# Mutating an antibody Fv against an HxlR-type helix-turn-helix protein

The target is an HTH hxlR-type domain-containing protein from unclassified Theionarchaea, possibly a single domain of it.

Target sequence: MKIQEAFFKMLGSKAAVRILQYLGTEKRVKYRDLQQFVNTHTLNVRIKDLLNHGLIEHHLTREETRREWYELTEKGKKVVELLDKLIETVEY

Starting Fv: VH: QVQLVQSGAEVKKPGASVKVSCKASGYTFTGFYINWVRQAPGQGLEWMGDIDAKNGNTQYDKKFQGRVTMTRDTSISTAYMELSRLRSDDTAVYYCARALVFFGIKLGAAVWGQGTTVTVSS VL: DIQMTQSPSFLSASVGDRVTITCRASQGIVNDLAWYQQKPEKAPKRLIYAADRLSSGVPSRFSGSGSGTEFTLTISSLQPEDFATYYCQQVFSDTSTFGQGTKLEIK

A model of the two together, with the target as the first chain:
């Protein structure tokens, strides 16, 4: 599968766009917050896909308590902006 | 230009039915949902239901289940809302509105019809 | 059913004021909320979708914020054409609901 076909297939997969838009609204998002969108198995696959395409990044700190979260990368922010433009184009 | 044009005003007696039409133009009709929203005089917006223009599947607010039927005719790009057993408190402006579902996410309605006034007088 | 409660129901303000309208959902709706403006005898106009994304053609003085159960529409500097009724709408569940509305009048 060519790279551009894999990218669009990934965006069309269950919850991919919804996770990206949610991260665009929320700055730091925990794994548990994303479980509201899909089951655990599907979520693990989606997170791996989004990480591999460089759209999100994983953060971990190991101070007194372990803290983990996800954020959009700069590429991910640009993708969300382009998705917003697609919405505008399709709606008008 | 994306446009929704609704049928004209109606005056009905209690117990009758009304069928409002909503003709779509300027876009691929089967690619979107049509929502029906009403507004009684001096009151707020009330969501009644929606229909998937592609397959005809509907969702209705519980308040209207049993009295409302939403349909569409894809050959003429037209959606319909029929409300039966009318009461005086069904007097309202009825709007159709086109809603985009983007990758499974509902965004609300960006394009609205002009509204159809239905008056139910005893 | 998810209930949407707006506050205030009625607001009087002057041109140039910063105006804030709140909407609360009876359960979490993530960011699946839209804001509408409606002027007398006109169809509603969507201002905001997905809680904080500005619809095409809407002036930048309008902004939205919030997620979960608490949402806010802000008009940073009120203009004469902004006197209208404002509605929130949850689009999270299969059956959508509107807030009861906030009527904004000129003082």
């Amino acid at each position: 599968m060519k790279i551009q076909e894999a990218f669009f297939k990934m965006l069309g997969s269950k919850a991919a766009v919804r996770i990206l838009q949610y991260l665009g609204t929320e700055k730091r998002v925990k794994y548990r917050d994303l479980q509201q969108f899909v089951n655990t198995h599907t979520l693990n696959v989606r997170i791996k896909d989004l990480l591999n395409h460089g759209l999100i990044e994983h953060h971990l700190t190991r101070e007194e308590t372990r803290r983990e979260w996800y954020e959009l990368t700069e590429k991910g922010k640009k993708v969300v902006e382009l998705l917003d433009k697609l919405i505008e184009t399709v709606e008008y | 230009q994306v446009q929704l044009v609704q049928s004209g005003a109606e005056v009905k007696k209690p117990g009758a039915s009304v069928k409002v039409s909503c003709k779509a133009s300027g876009y691929t009709f089967t690619g979107f949902y049509i929502n029906w929203v009403r507004q009684a005089p001096g009151q707020g917006l009330e969501w009644m239901g929606d229909i998937d223009a592609k397959n005809g599947n509907t969702q209705y607010d519980k308040k209207f289940q049993g009295r409302v039927t939403m349909t569409r005719d894809t050959s003429i790009s037209t959606a319909y809302m029929e409300l039966s057993r009318l009461r005086s408190d069904d007097t309202a402006v009825y709007y159709c509105a086109r809603a985009l579902v983007f990758f499974g996410i509902k965004l609300g309605a960006a394009v609205w019809g002009q509204g159809t006034t239905v008056t139910v007088s005893s | 059913d998810i209930q949407m409660t707006q506050s205030p129901s009625f607001l009087s303000a002057s041109v140039g004021d910063r105006v804030t309208i709140t909407c609360r959902a009876s359960q979490g709706i993530v960011n699946d909320l839209a804001w509408y403006q409606q002027k007398p005898e006109k169809a509603p106009k969507r201002l905001i979708y997905a809680a904080d994304r500005l619809s095409s053609g809407v002036p930048s003085r309008f902004s939205g914020s919030g997620s979960g159960t608490e949402f806010t529409l802000t008009i940073s500097s009120l203009q004469p054409e902004d006197f209208a009724t404002y509605y929130c709408q949850q689009v999270f569940s299969d059956t959508s609901t509107f807030g009861q509305g906030t009527k904004l009048e000129i003082k």

## The site

Binder residues carry HC (heavy chain) or LC (light chain), and numbering is sequential along each chain. HC L100, F102, F103, I105 and L107, all in CDR-H3, cover a hydrophobic surface that includes target L11, V17, L83, L86, I87 and V90. Salt bridges join LC D32 to target R18, LC R46 to target E91, and LC R53 to target D84.

Every structure and every verdict on binding here comes from computation, not experiment. Each step mutates the reference, meaning the best design so far.

## Step 1: HC F102S/LC D52H

The HC F102S/LC D52H variant is predicted to bind far worse. HC F102 lies against target V17, L83, L86 and I87, while LC D52 in CDR-L2 only grazes target T25. Losing the aromatic ring is the likelier cause, but the variant cannot be placed reliably, so its contacts are unknown.

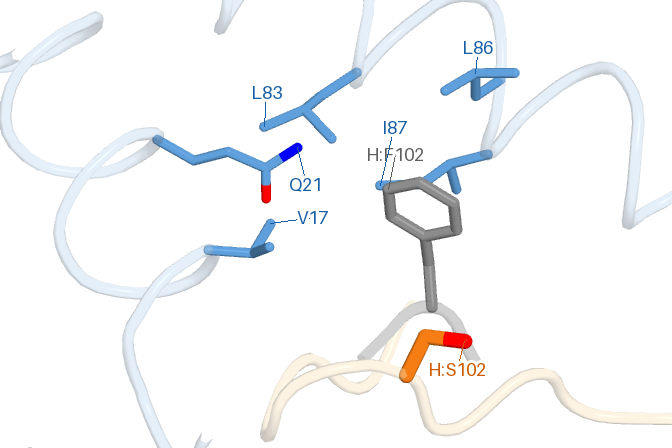
HC F102S, with the old side chain gray, the new one orange, and target V17, L83, L86 and I87 blue. In every panel, a dashed line is a polar contact in that particular model; only those that persist from model to model count as bonds in the text.

## Step 2: LC R53I/L54D

Bearing LC R53I/L54D in CDR-L2, the binder is expected to bind less strongly. Isoleucine still touches target D84 but cannot form arginine's salt bridge, which plausibly explains the loss. LC position 54 makes no lasting target contact before or after.

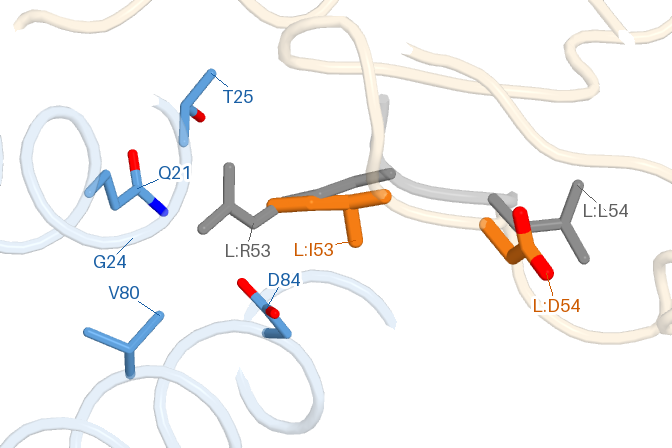
LC R53I/L54D with target Q21, T25 and D84.

## Step 3: HC F102V/LC D32W

The HC F102V/LC D32W variant is dropped: its modelled binding is far worse. No dependable structure emerges. Valine has less reach than phenylalanine, and tryptophan in CDR-L1 removes the charge that pairs with target R18, so either mutation could be responsible.

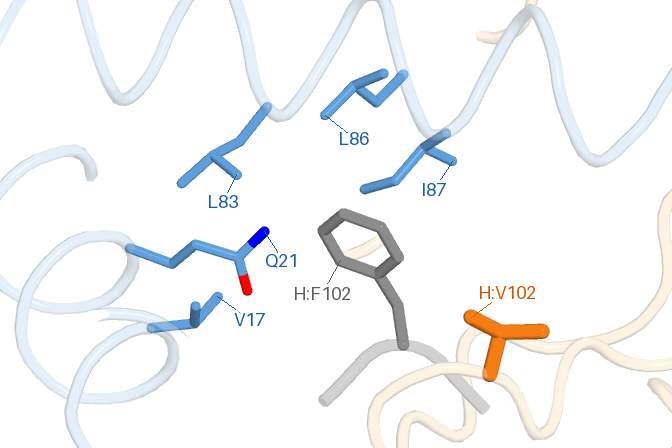
HC F102V laid onto the reference pose, with target V17, L83, L86 and I87.

## Step 4: HC L100N/I105E

The HC L100N/I105E variant is predicted to bind worse. In the reference, HC L100 meets target I87, V90 and E91, and HC I105 meets target V17 and R18. Polar replacements probably suit this largely nonpolar surface poorly, although the variant's placement is uncertain.

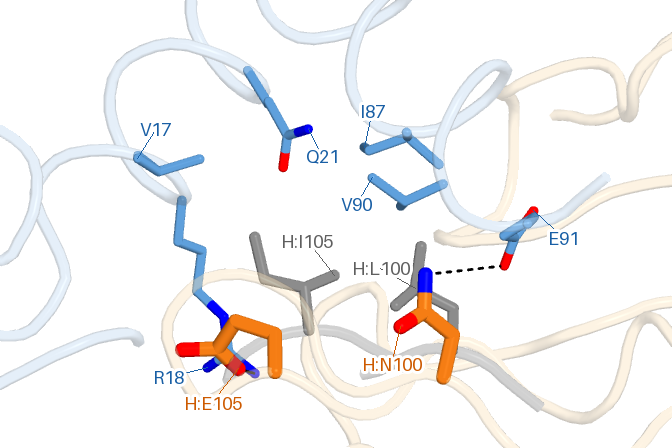
HC L100N/I105E with target V17, R18, I87 and V90.

## Step 5: HC L100M/LC D32Y

With HC L100M/LC D32Y, computed binding is weaker. Methionine keeps leucine's contacts with target I87, V90 and E91. Tyrosine leans on target R18 and hydrogen bonds to it, but the salt bridge is gone, suggesting that a neutral partner does not make up for the charge.

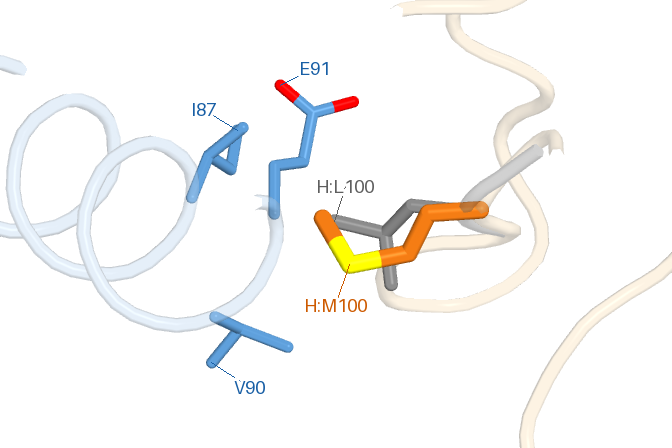
HC L100M with target I87, V90 and E91.

## Step 6: HC V111P/LC S55R

HC V111P/LC S55R brings no clear predicted gain or loss, and the reference stays. The CDR-L2 arginine firms up a marginal contact with target Y92, while the CDR-H3 proline gives up a faint one with target E91. HC F102 also loses target L83 and L86, so gains and losses may cancel.

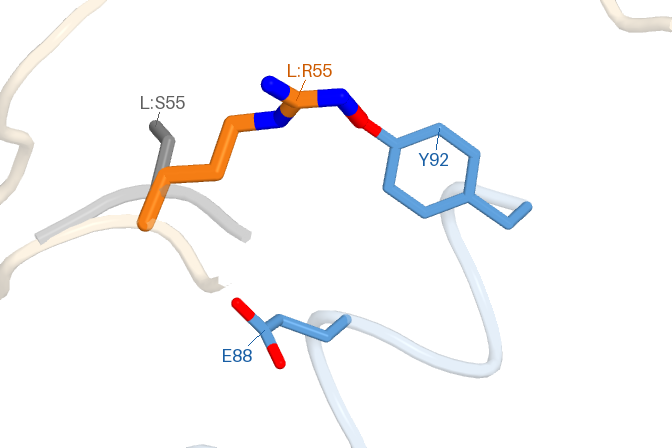
LC S55R with target E88 and Y92.

## Step 7: HC G108R/LC D32Y

The HC G108R/LC D32Y variant is expected to bind far worse. It has no reliable pose. LC D32Y again removes the charge facing target R18, but the milder result in step 5 hints that arginine also fits badly at HC position 108, where glycine just brushes target E91.

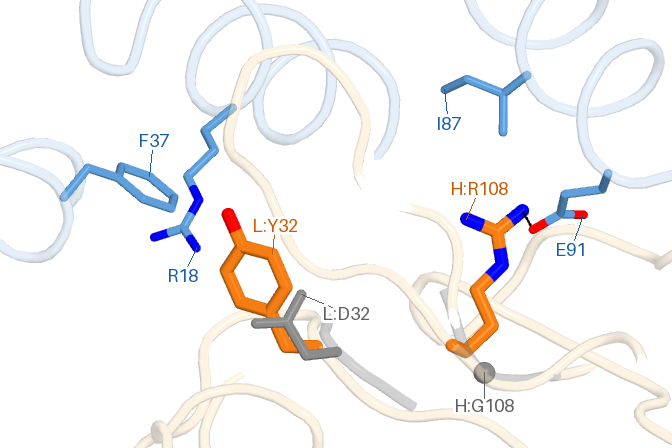
HC G108R/LC D32Y with target R18, F37, I87 and E91.

## Step 8: HC L100R

Bearing HC L100R, the binder has lower predicted affinity. Arginine loses target I87 and E91 and hardly reaches target V90, which HC F32 also releases. Despite the nearby glutamate, this position appears to need hydrophobic packing more than positive charge.

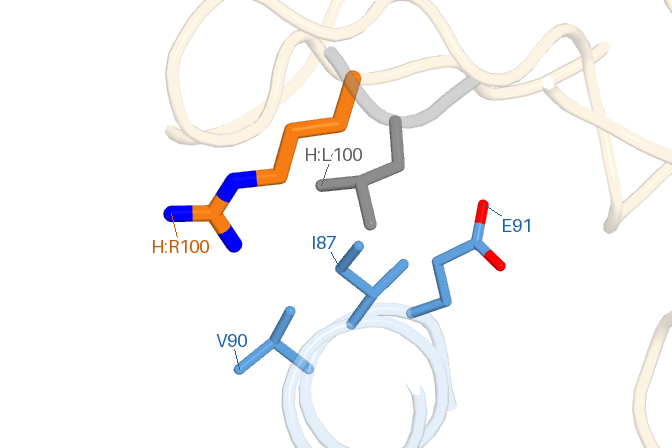
HC L100R with target I87, V90 and E91.

## Step 9: HC F32M/R98H

HC F32M/R98H leaves modelled binding about the same and is not kept. In CDR-H1, methionine loses the contact with target V90. In CDR-H3, histidine rests on target E91, replacing hydrogen bonds to the backbone of target V90 and E91. New contacts from HC V2 and V111 to target Y92 may compensate.

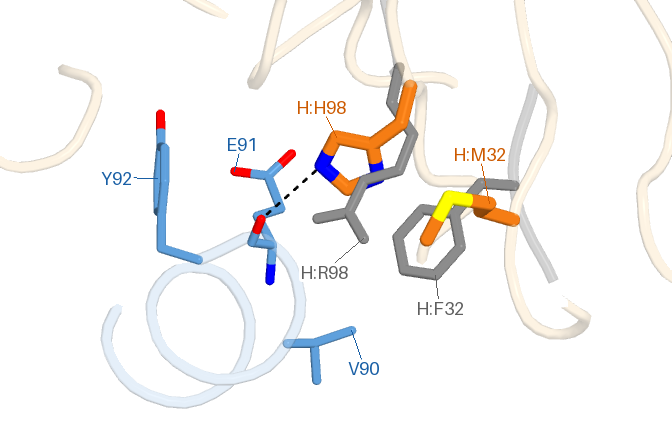
HC F32M/R98H with target V90, E91 and Y92.

## Step 10: LC V30I/D52A

The LC V30I/D52A variant is predicted to bind better and becomes the reference. The CDR-L1 isoleucine keeps target Q36 and F37 but not Y22. Alanine settles against target T25, which aspartate only skimmed, and LC N31 gains a hydrogen bond to target R18. The light chain may fit more closely, though neither mutation can be credited alone.

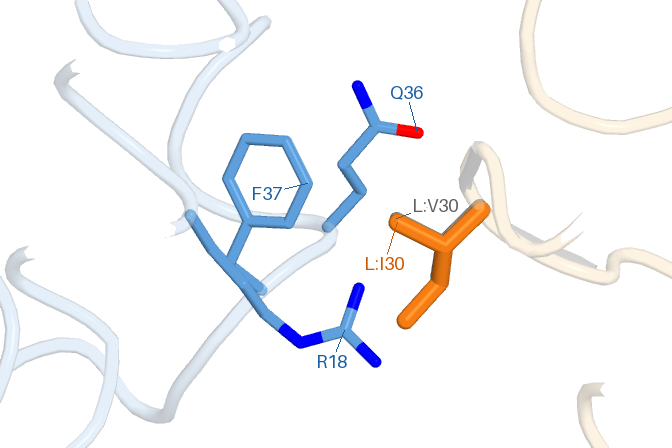
LC V30I, with the old binder laid onto the new pose, beside target R18, Q36 and F37.

## Step 11: HC F102Y/L107Y

With HC F102Y/L107Y, computed binding is far weaker. HC Y102 loses target L83 and L86 and scarcely meets I87, while HC Y107 keeps leucine's contact with target I87. The hydrophobic patch may reject the hydroxyl of HC Y102, but the bulk of HC Y107 could matter too.

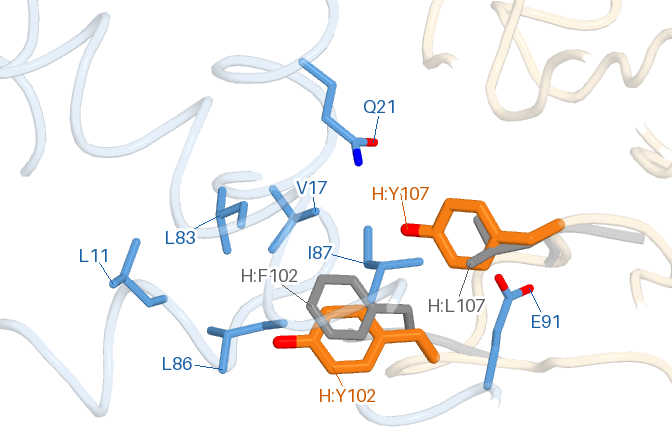
HC F102Y/L107Y with target L83, L86 and I87.

## Step 12: HC G104Y/I105L

The HC G104Y/I105L variant is kept as the new reference: it is expected to bind better. Where glycine only grazed target R18, tyrosine extends over target S13 and K14, and a backbone hydrogen bond forms with R18. Leucine retains target R18 but loses V17. The added coverage plausibly drives the gain, though the mutations are not tested separately.

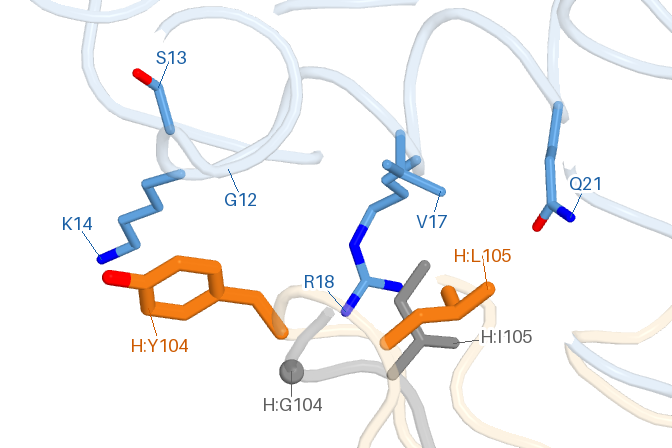
HC G104Y/I105L with target S13, K14, V17 and R18.

## Step 13: HC L107I

The HC L107I variant is predicted to bind worse. Its contact shifts from target I87 to E91, and HC A110 loses target E91. Isoleucine matches leucine in size but branches nearer the backbone, so shape seems to matter here.

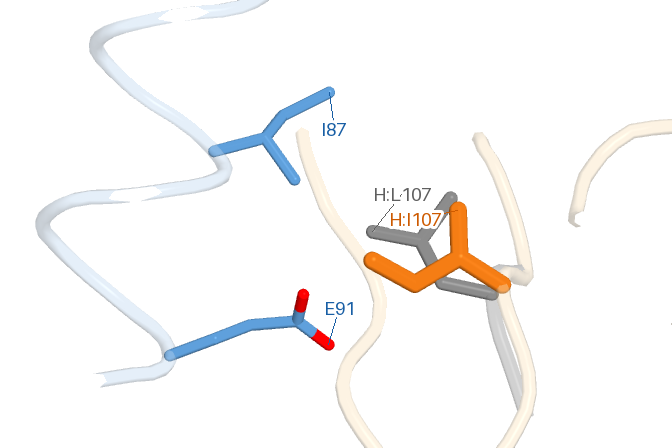
HC L107I with target I87 and E91.

## Step 14: LC R53Y

Bearing LC R53Y, the binder is modelled to bind less strongly. Tyrosine spreads across target Q21, T25, V80 and D84, but gives up the hydrogen bond to T25 and the salt bridge to D84. Hydrogen bonds from HC Y104 and LC N31 to target R18 also disappear. As in step 2, packing seems a poor substitute for the charge pair.

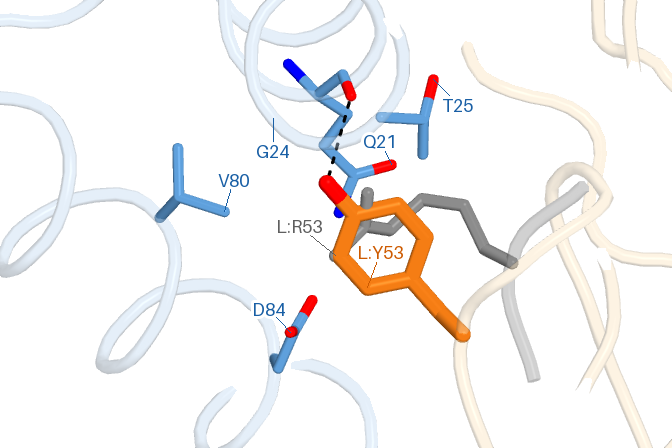
LC R53Y with target Q21, T25, V80 and D84.

## Step 15: HC V111F/LC A52N

The HC V111F/LC A52N variant is dropped, as predicted binding falls. Phenylalanine meets target Y92 as valine does, and LC position 52, now only marginally touching target T25, stays that way. The cost may be indirect: HC V2 loses target Y92, HC F32 loses target V90, and HC R98 loses its hydrogen bond to that valine's backbone.

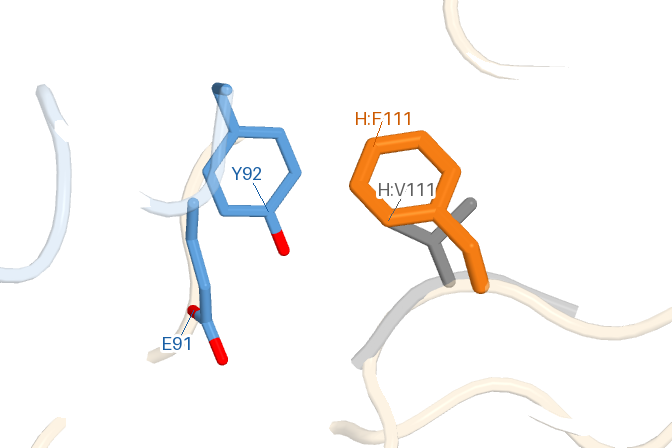
HC V111F with target E91 and Y92.

## Step 16: HC L107F

The HC L107F variant is expected to bind far worse. The ring still reaches target I87, but HC F102 loses target L83 and HC Y104 loses its backbone hydrogen bond with target R18. An aromatic here may displace the loop, which could also contribute to step 11.

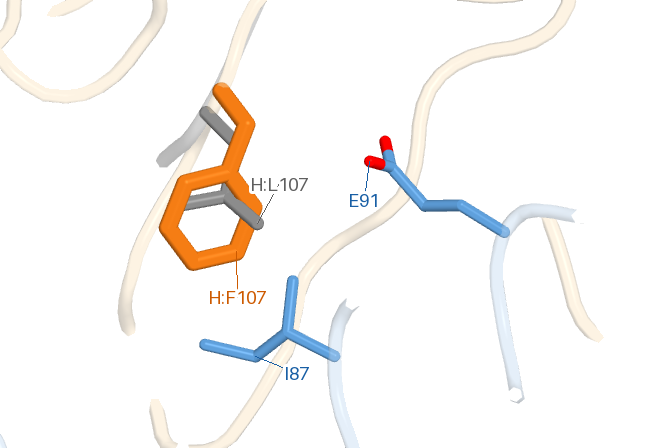
HC L107F with target I87 and E91.

## Step 17: HC Y104W/LC Y49M

With HC Y104W/LC Y49M, computed binding is weaker. Tryptophan keeps target K14 but loses S13 and the hydrogen bond with R18, while the framework methionine preserves tyrosine's contact with target I87. This points toward HC Y104W without isolating it.

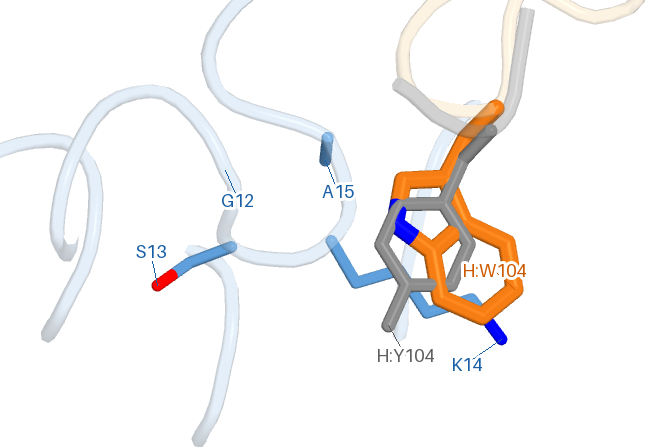
HC Y104W with target G12, S13, K14 and A15.

## Step 18: LC F92Y

The LC F92Y variant is kept: it is predicted to bind better. This CDR-L3 position makes no persistent target contact with either side chain, so the contacts do not explain the gain.

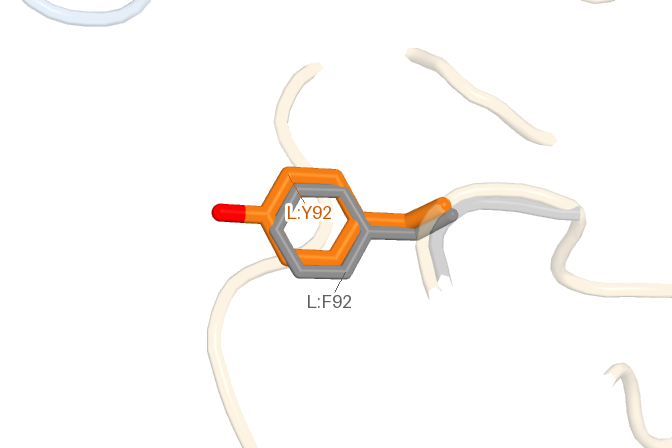
LC F92Y, with no target residue close enough to draw.

## The resulting design

The best design carries HC G104Y/I105L and LC V30I/D52A/F92Y, and its predicted binding is far better than that of the starting Fv.

Final Fv: VH: QVQLVQSGAEVKKPGASVKVSCKASGYTFTGFYINWVRQAPGQGLEWMGDIDAKNGNTQYDKKFQGRVTMTRDTSISTAYMELSRLRSDDTAVYYCARALVFFYLKLGAAVWGQGTTVTVSS VL: DIQMTQSPSFLSASVGDRVTITCRASQGIINDLAWYQQKPEKAPKRLIYAAARLSSGVPSRFSGSGSGTEFTLTISSLQPEDFATYYCQQVYSDTSTFGQGTKLEIK

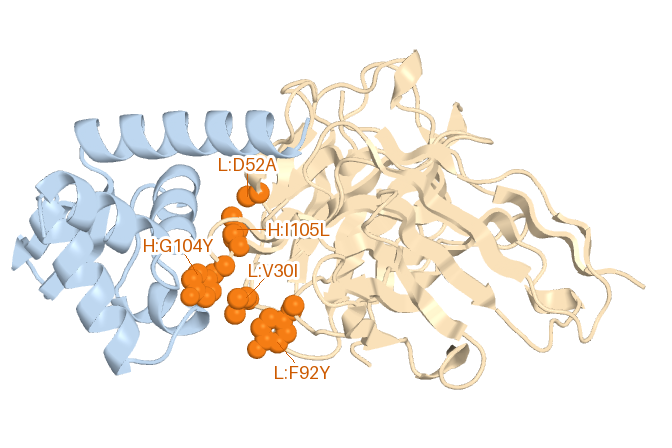
The final complex, with the target pale blue, the binder pale orange and the mutated side chains as orange spheres.

## What this target wants

The predictions favor a hydrophobic, closely fitted CDR-H3: phenylalanine at HC 102 against target L83, L86 and I87, leucine at HC 100 against target V90 and E91, and leucine at HC 107 against target I87. Around it, they favor keeping the salt bridges from LC D32 to target R18 and LC R53 to target D84. The bridge from LC R46 to target E91 persists but is untested.

At the edges, they favor HC Y104 over target S13 and K14 together with HC L105, and a small LC A52 by target T25 together with LC I30 by target F37. LC Y92 is also preferred, for no visible reason.

They argue against arginine at HC 100, aromatic rings or isoleucine at HC 107, and neutral replacements for LC R53. Smaller or more polar residues at HC 102 and aromatics at LC 32 also look unfavorable, although that evidence comes only from paired mutations.